# Side-chain changes in a nanobody designed against a bacterial T9SS sorting domain

The target is a bacterial T9SS type A sorting domain-containing protein, possibly just one domain of it: MSVSNEIADLTDIPGEFSLDQNYPNPFNPSTNISYSLPSNSTVNISVYDINGRKVADLLAGESKTAGNHTLSFDASNLASGVYLYRIDANSVSQNRSFSQIKRMTLIK

The starting binder is a nanobody (VHH): EVQLVESGGGLVQAGGSLRLSCAASGSIARVLSTGWYRQAPGKQRVVVASIDLLGFKYYSNSVKGRFTISRDNAKNTVYLQMNSLKPEDTAVYYCWLQDLSDGEYWGQGTQVTVSS

Structure prediction before any mutation:
């Protein structure tokens, strides 16, 4: 079997969708949000306050390839507090969808 | 701490229905997400359905159209209505809850057995 370092892909295609806890957390004013896609997907990532009001769209229906992804979120314009980030990912080729929400704490 | 108590499992014939209930009690911080996982013999525990703080519902592909998750916030209870049951739905079903204080809680599990 030729597991191939040569494809330089070094990419392990994840077998499952996931949304990771942001890092750093607590954060000030920037943090990274990582997620995994087992297949090419359309992805939404949005941020909400704890009352359910949307305060940011980080990805809005964006096409992303299978693999592990990280984005940076800059909360310079938000007040300190607890915020929620939510992913919605839809893979047409595998007829799969995924949704998860996590919390993060901004301390300025 | 939060305690989760499941009820409603049992034996049912294929094509039948069951409704699972999960009551949460104790020092319940605001719920971020709650729902149901299941573990079939020899398999890993996998998500079945969930509902989050924003009201969004998730269903695994194997149960979409057959199962419905709902909750009663006044009773701190989440329900799973399982219709058109198949033998492959046989598993231990676990209630799961995550709160805004990073608490993650599991019920003891309830057996669902679907006979042909």
């Amino acid at each position: 079997m030729s597991v191939s370092n040569e494809i330089a892909d070094l990419t392990d295609i994840p077998g499952e969708f996931s949304l990771d806890q942001n890092y750093p957390n607590p954060f000030n004013p920037s943090t990274n949000i990582s997620y995994s896609l087992p297949s090419n997907s359309t992805v939404n990532i949005s941020v909400y306050d704890i009352n359910g009001r949307k305060v940011a769209d980080l990805l809005a229906g964006e096409s992303k390839t299978a693999g592990n992804h990280t984005l940076s979120f800059d909360a310079s314009n938000l007040a300190s507090g607890v915020y929620l980030y939510r992913i919605d990912a839809n893979s047409v080729s595998q007829n799969r969808s995924f949704s998860q929400i996590k919390r993060m704490t901004l301390i300025k | 701490e939060v305690q989760l108590v499941e009820s409603g499992g049992g034996l049912v014939q294929a094509g039948g229905s069951l409704r699972l209930s999960c009551a949460a009690s104790g020092s319940i911080a605001r719920v971020l997400s709650t729902g149901w996982y299941r573990q079939a013999p020899g398999k890993q525990r996998v998500v079945v359905a969930s509902i989050d703080l924003l009201g969004f519902k998730y269903y695994s592909n194997s149960v979409k159209g057959r199962f419905t998750i709902s909750r009663d916030n006044a009773k701190n209870t989440v329900y799973l209505q399982m219709n058109s049951l198949k033998p492959e739905d046989t598993a231990v079903y676990y209630c799961w809850l995550q709160d805004l204080s990073d608490g993650e809680y599991w019920g003891q599990g309830t057996q669902v057995t679907v006979s042909s």

The site comprises target strand residues Y48, V82, L84, R86, N95 to S99 and I101 to R103, with loop residues E16, D49, I50 and G52. Residues are numbered sequentially along each chain, not by an antibody scheme.

All structures are predictions, and effects on binding are inferred from their interfaces rather than measured. Each round is compared with the parent sequence, the best design up to that point. The first parent sequence has no reliably predicted position on the target.

## 1. L100F

The CDR3 change L100F is predicted to improve binding. Whereas the leucine design cannot be placed with confidence, F100 rests against target R103 and forms a backbone hydrogen bond with it. An aromatic ring offers a broad surface for an arginine side chain, which may help the loop settle, although there is no dependable earlier pose for comparison. F100 is carried forward.

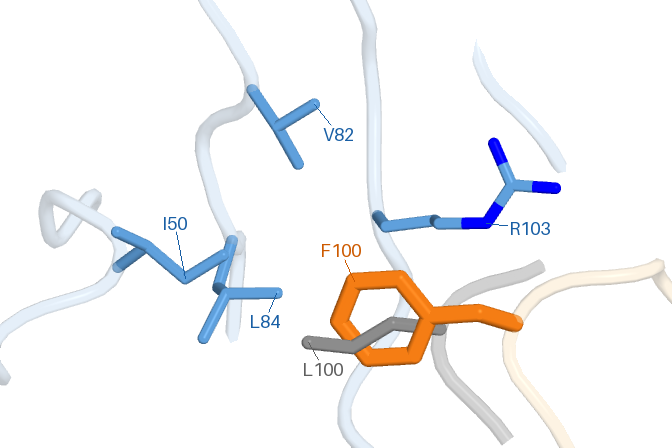
L100F near target I50, V82, L84 and R103, with the old side chain gray, the new one orange and target residues blue. Each close-up shows one of several predicted models, with close polar atoms joined by dashes; some don't hold up in repeat predictions, and the text doesn't count them.

## 2. L53I

With L53I in CDR2, predicted binding is stronger. L53 lies against target L84, whereas I53 only grazes L84 and I101. Binder framework residue N61 also loses its hydrogen bond to the backbone of target N95. The contacts do not explain the gain, but the isoleucine joins the parent sequence.

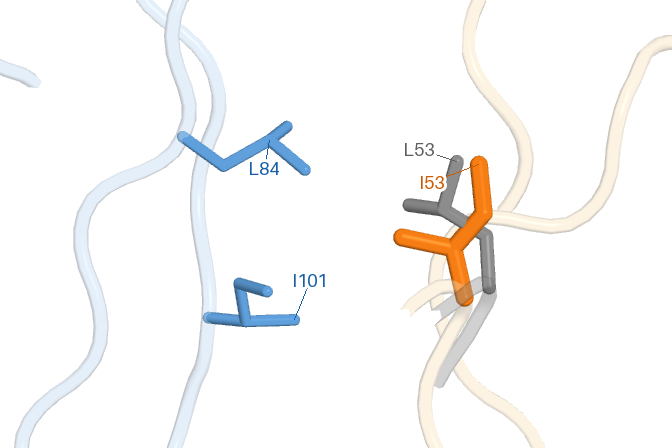
L53I beside target L84 and I101.

## 3. Y58F

Y58F, also in CDR2, has a positive predicted effect. Both rings cover target S97, F98 and S99. Removing the hydroxyl eliminates the tyrosine's hydrogen bonding to S97, including to its backbone, while binder N61 gains a hydrogen bond to that serine. The ring thus appears to be the useful part, with a neighbor able to satisfy the polar group. F58 is retained.

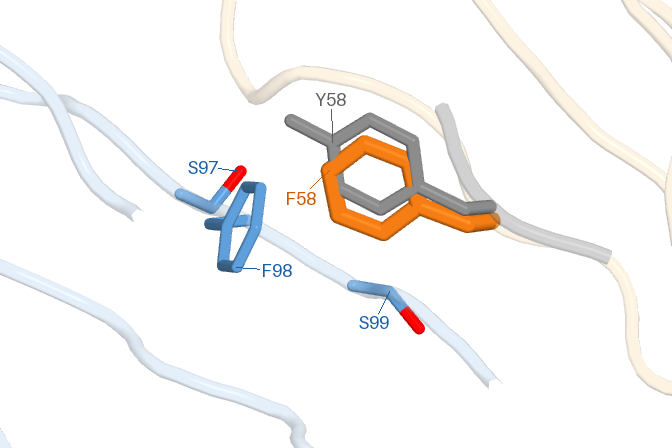
Y58F alongside target S97, F98 and S99.

## 4. D52Y and F100Y

Combining D52Y in CDR2 with F100Y in CDR3 is predicted to impair binding severely. In the parent sequence, D52 forms a salt bridge with target R86 and contacts I101, while F100 engages R103. The variant has no dependable pose. Losing the charge opposite R86 is a plausible cause, but the added hydroxyl at position 100 could also contribute. Neither change is kept.

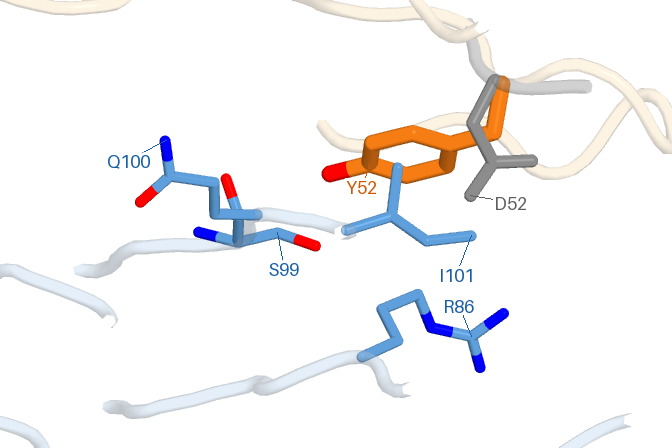
D52Y near target R86, S99, Q100 and I101, with the variant superimposed on the earlier design's pose.

## 5. F58Y and F100L

Restoring the original residues through F58Y in CDR2 and F100L in CDR3 makes the nanobody much less likely to bind, by the model. Y58 still covers target S97 to S99 and hydrogen-bonds to the S97 backbone. L100 keeps the backbone hydrogen bond to target R103 but loses the packing against it. Reduced packing may matter, though this round cannot divide the loss between the changes. Both phenylalanines stay.

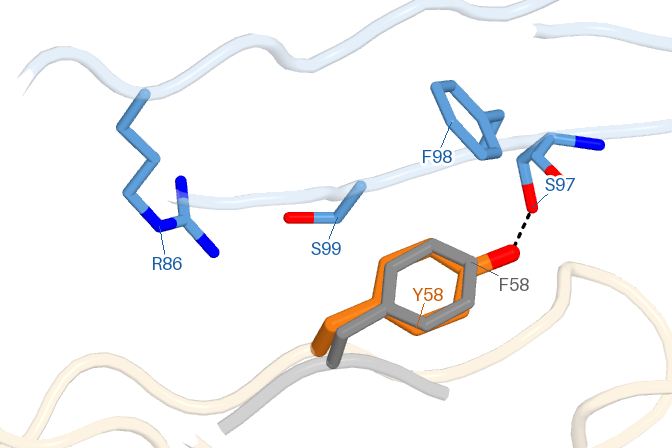
F58Y with target R86, S97, F98 and S99.

## 6. S33P

After S33P in CDR1, predicted binding is far weaker. S33 makes only slight contact with target I101, yet the proline variant cannot be docked reliably. Proline restricts the backbone and removes its amide hydrogen, so a disturbed loop shape is a likelier explanation than the loss of so small a contact. The parent sequence keeps serine.

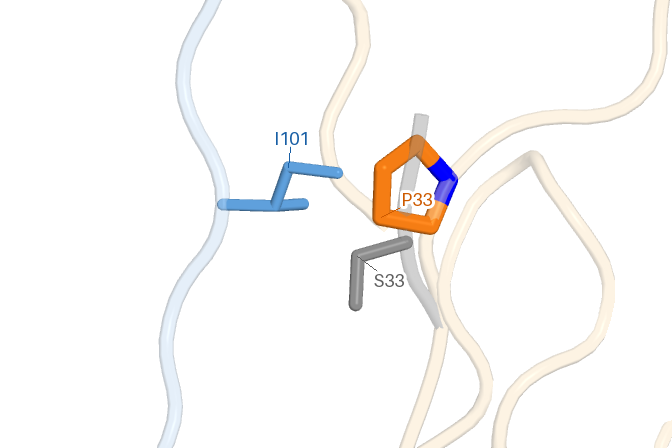
S33P near target I101, with the variant overlaid on the earlier design's pose.

## 7. Y59T

The CDR2 change Y59T leaves predicted binding about the same. Tyrosine and threonine each merely brush target S97. Since a much smaller side chain serves equally well, this ring seems to contribute little to the interface. The change is not adopted.

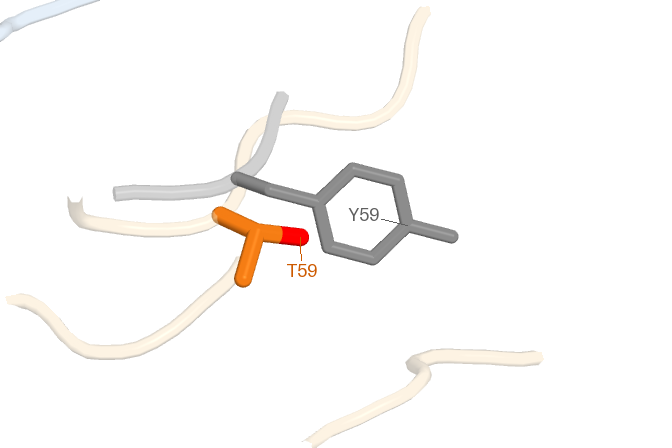
Y59T, with no target residue close enough to be drawn.

## 8. F58L

With F58L in CDR2, the nanobody is predicted to bind more weakly. Leucine touches the same target residues, S97, F98 and S99, and binder R30 gains a hydrogen bond to the backbone of target I50. These contacts alone do not account for the decline. A flat ring may fit the strand better than a branched aliphatic group does. F58 remains.

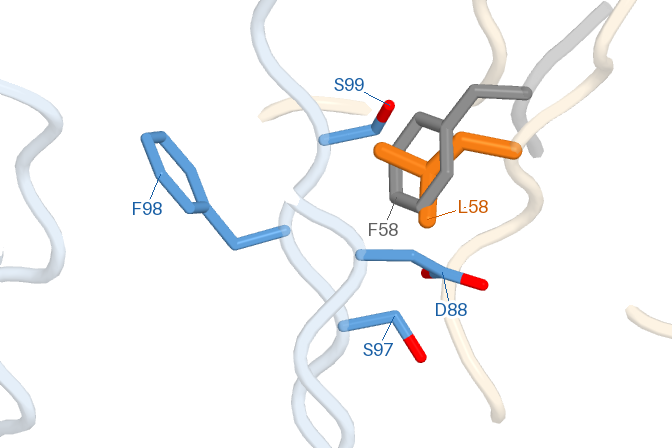
F58L among target D88, S97, F98 and S99.

## 9. D102Y

D102Y in CDR3 has essentially no predicted effect. The aspartate's salt bridge with target R103 gives way to tyrosine packing against Q21 and R103 and hydrogen bonding to N25 and R103. Binder L32 also gains contact with target K102. The new interactions may simply offset the lost charge pair, so a wider footprint need not be a better one. The parent sequence keeps D102.

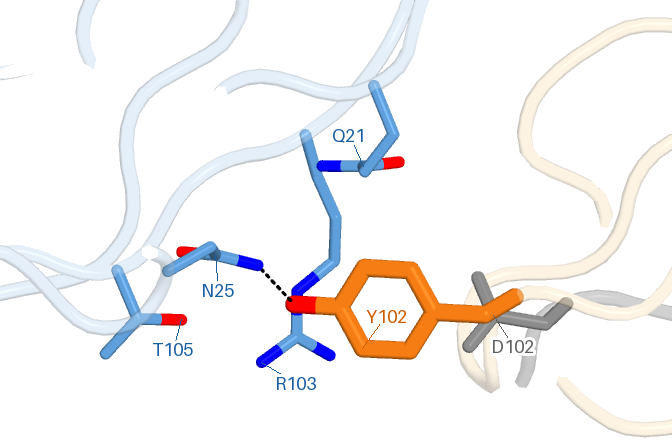
D102Y near target Q21, N25, R103 and T105.

## 10. F56D and F100W

The predicted effect of F56D in CDR2 together with F100W in CDR3 is strongly negative. F56 and F100 lie against target R86 and R103, respectively, in the parent sequence, but the variant finds no convincing placement. Although aspartate could in principle pair with R86, it removes a broad packing surface, and tryptophan may be too bulky at position 100. Either could be responsible, and both are discarded.

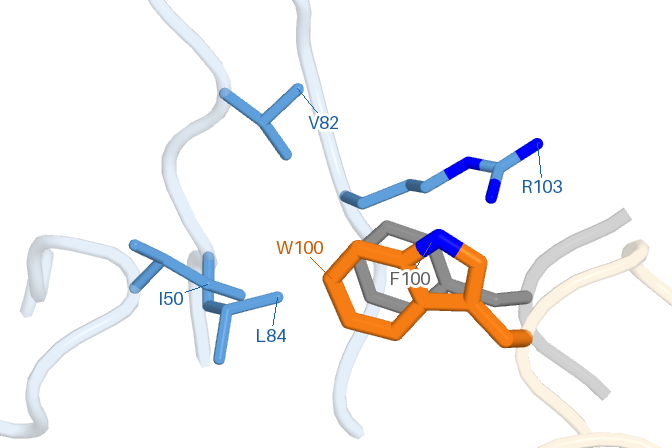
F100W with target I50, V82, L84 and R103.

## 11. S33L

The CDR1 change S33L is predicted to impair binding greatly. Serine's light touch on target I101 might suggest room for a hydrophobic partner, but with leucine the complex is no longer modelled with confidence. Taken with the proline result, this suggests a position sensitive to shape or to the loss of polarity. S33 is again retained.

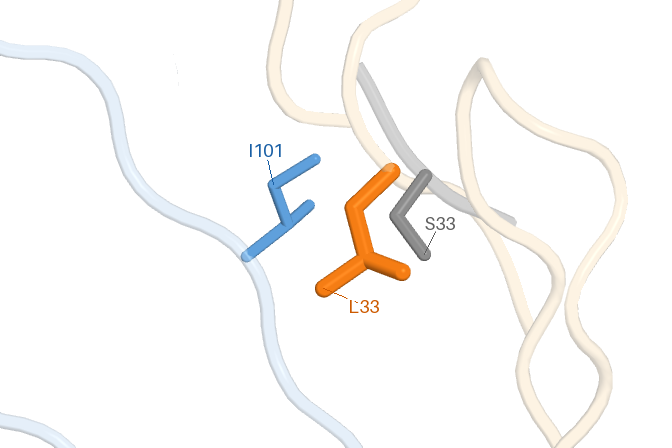
S33L beside target I101.

## 12. F100L

On its own, F100L in CDR3 leaves the nanobody about as likely to bind, by the model. Leucine preserves both the backbone hydrogen bond and the packing against target R103. The ring's advantage in round 1 therefore seems to depend on context. The large loss in round 5, where leucine did not pack against R103, appears only with Y58 also present. The parent sequence is unchanged.

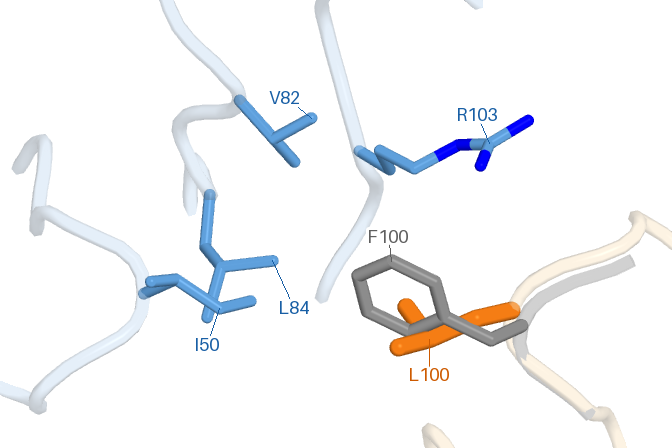
F100L near target I50, V82, L84 and R103.

## 13. F100Q

Predicted binding is weaker with F100Q in CDR3. Glutamine still lies against target R103 but lacks the backbone hydrogen bond. Elsewhere, binder L32 loses contact with target I101, binder N61 its hydrogen bond to S97, and binder D102 its salt bridge with R103. A nonpolar residue here, whether phenylalanine or leucine, may help seat the whole interface. Glutamine is rejected.

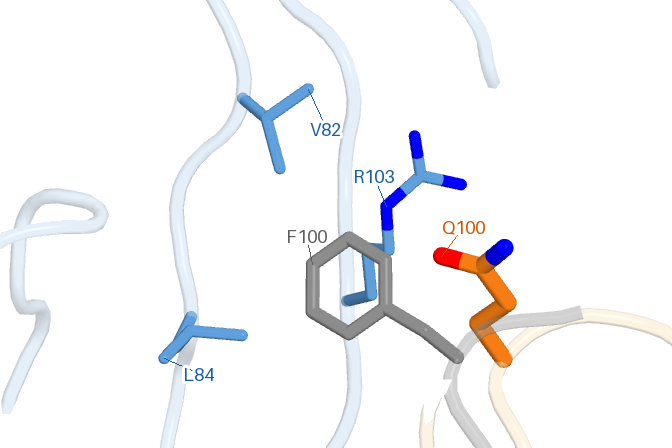
F100Q beside target V82, L84 and R103.

## 14. L32E and D102N

With L32E in CDR1 and D102N in CDR3, the design is predicted to bind far more weakly. The parent sequence sets L32 against target I101 and pairs D102 with R103, whereas the variant's pose is uncertain. Round 9 suggests that the salt bridge is replaceable, which casts suspicion on the charge introduced beside hydrophobic I101. Asparagine may not compensate as tyrosine does, however, so the cause is unresolved. Neither change is carried forward.

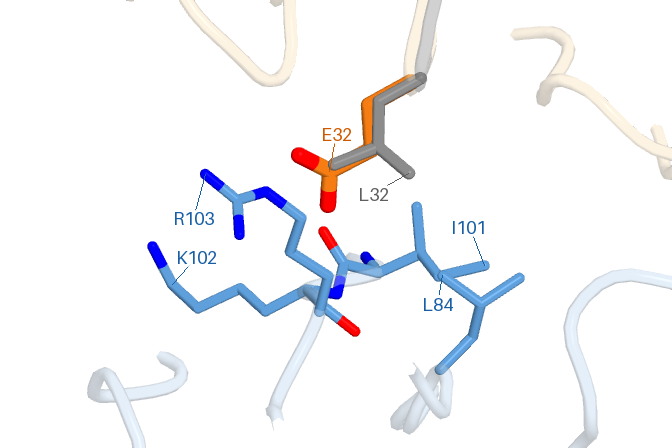
L32E near target L84, I101, K102 and R103, with the variant placed on the earlier design's pose.

## 15. L32Y

L32Y in CDR1 makes binding much less likely, by the model. Leucine's contact with target I101 gives way to a complex with no trustworthy arrangement. Tyrosine is larger and carries a polar tip, and glutamate in round 14 is charged, so both results fit a preference for a compact nonpolar side chain. L32 stays.

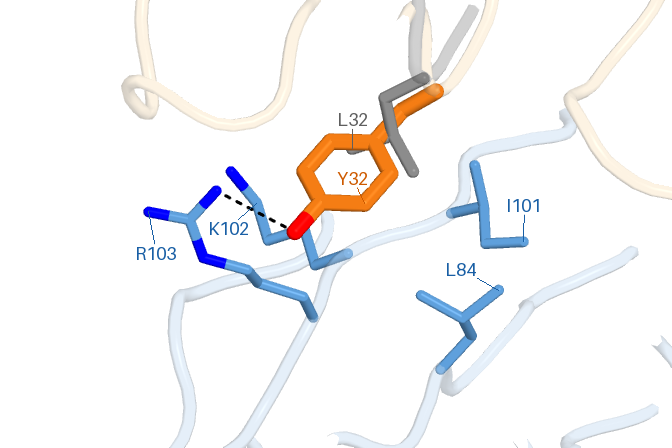
L32Y with target L84, I101, K102 and R103.

## 16. F100L and S101A

Together, the CDR3 changes F100L and S101A make little difference to predicted binding. L100 again maintains the packing and backbone hydrogen bond with target R103. S101 only skims that arginine, and A101 has no persistent target contact. Because F100L alone is also neutral, the serine hydroxyl appears dispensable. The parent sequence stands.

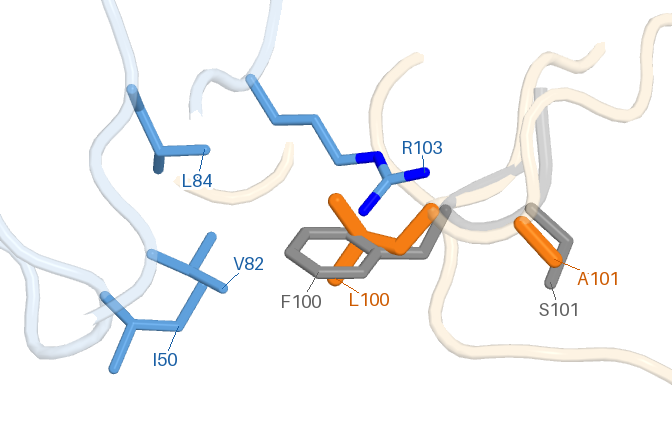
F100L and S101A near target I50, V82, L84 and R103.

## 17. I28K and S33D

The CDR1 pair I28K and S33D is predicted to improve binding. Neither isoleucine nor lysine at position 28 contacts the target consistently, while D33 sits more firmly against target I101 than serine does. Aspartate is short and polar, and may fill space that leucine and proline cannot use. It forms no salt bridge with the target, however, and an indirect effect of K28 remains possible, so the gain belongs to the pair. Both changes are kept.

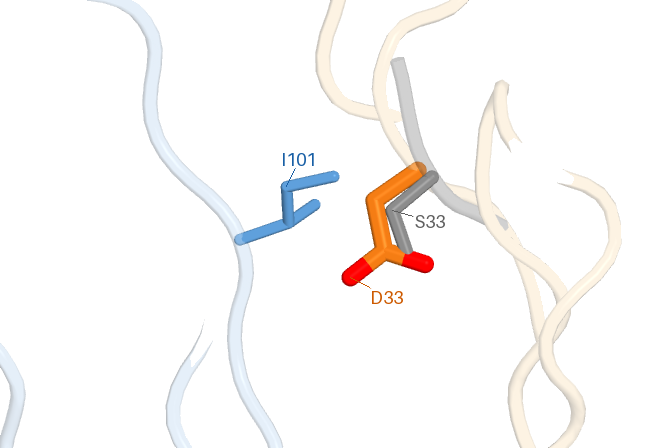
S33D beside target I101.

## The resulting design and the preferences of the site

The best design overall carries I28K, S33D, L53I, Y58F and L100F: EVQLVESGGGLVQAGGSLRLSCAASGSKARVLDTGWYRQAPGKQRVVVASIDILGFKFYSNSVKGRFTISRDNAKNTVYLQMNSLKPEDTAVYYCWLQDFSDGEYWGQGTQVTVSS

Its predicted binding is far stronger than that of the starting nanobody, although the modelled interface is only moderately confident.

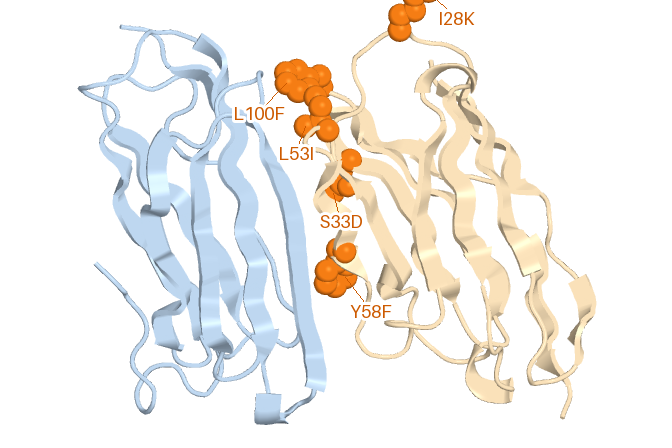
The whole final complex, with the target pale blue, the binder pale orange and side chains that differ from the start as orange spheres.

The predictions favor nonpolar packing across the target's strands, supported by acidic partners for its arginines. Binder L32, D33, D52 and L54 gather around target I101, and L54 also reaches Y48 and L84. Position 32 appears to need a compact hydrophobic residue, and position 33 a small polar one, with aspartate favored in the company of K28. Isoleucine is preferred to leucine at position 53, for reasons the contacts leave open.

Binder D52 pairs with target R86, and binder F56 lies against R86 and Y48. Both are worth preserving, though neither is tested alone. Along target S97 to S99, position 58 favors phenylalanine over tyrosine or leucine, while binder N61 hydrogen-bonds to N95 and S97. Binder F100 contacts target V82, L84 and R103 and makes a backbone hydrogen bond to R103. Leucine can substitute there when F58 is present. Position 102 can meet R103 with either aspartate or tyrosine, and positions 59 and 101 tolerate the smaller residues tried.

The predictions argue against tyrosine at position 32, proline or leucine at 33, and glutamine at 100. They also disfavor the combinations D52Y with F100Y, F56D with F100W, L32E with D102N, and F58Y with F100L.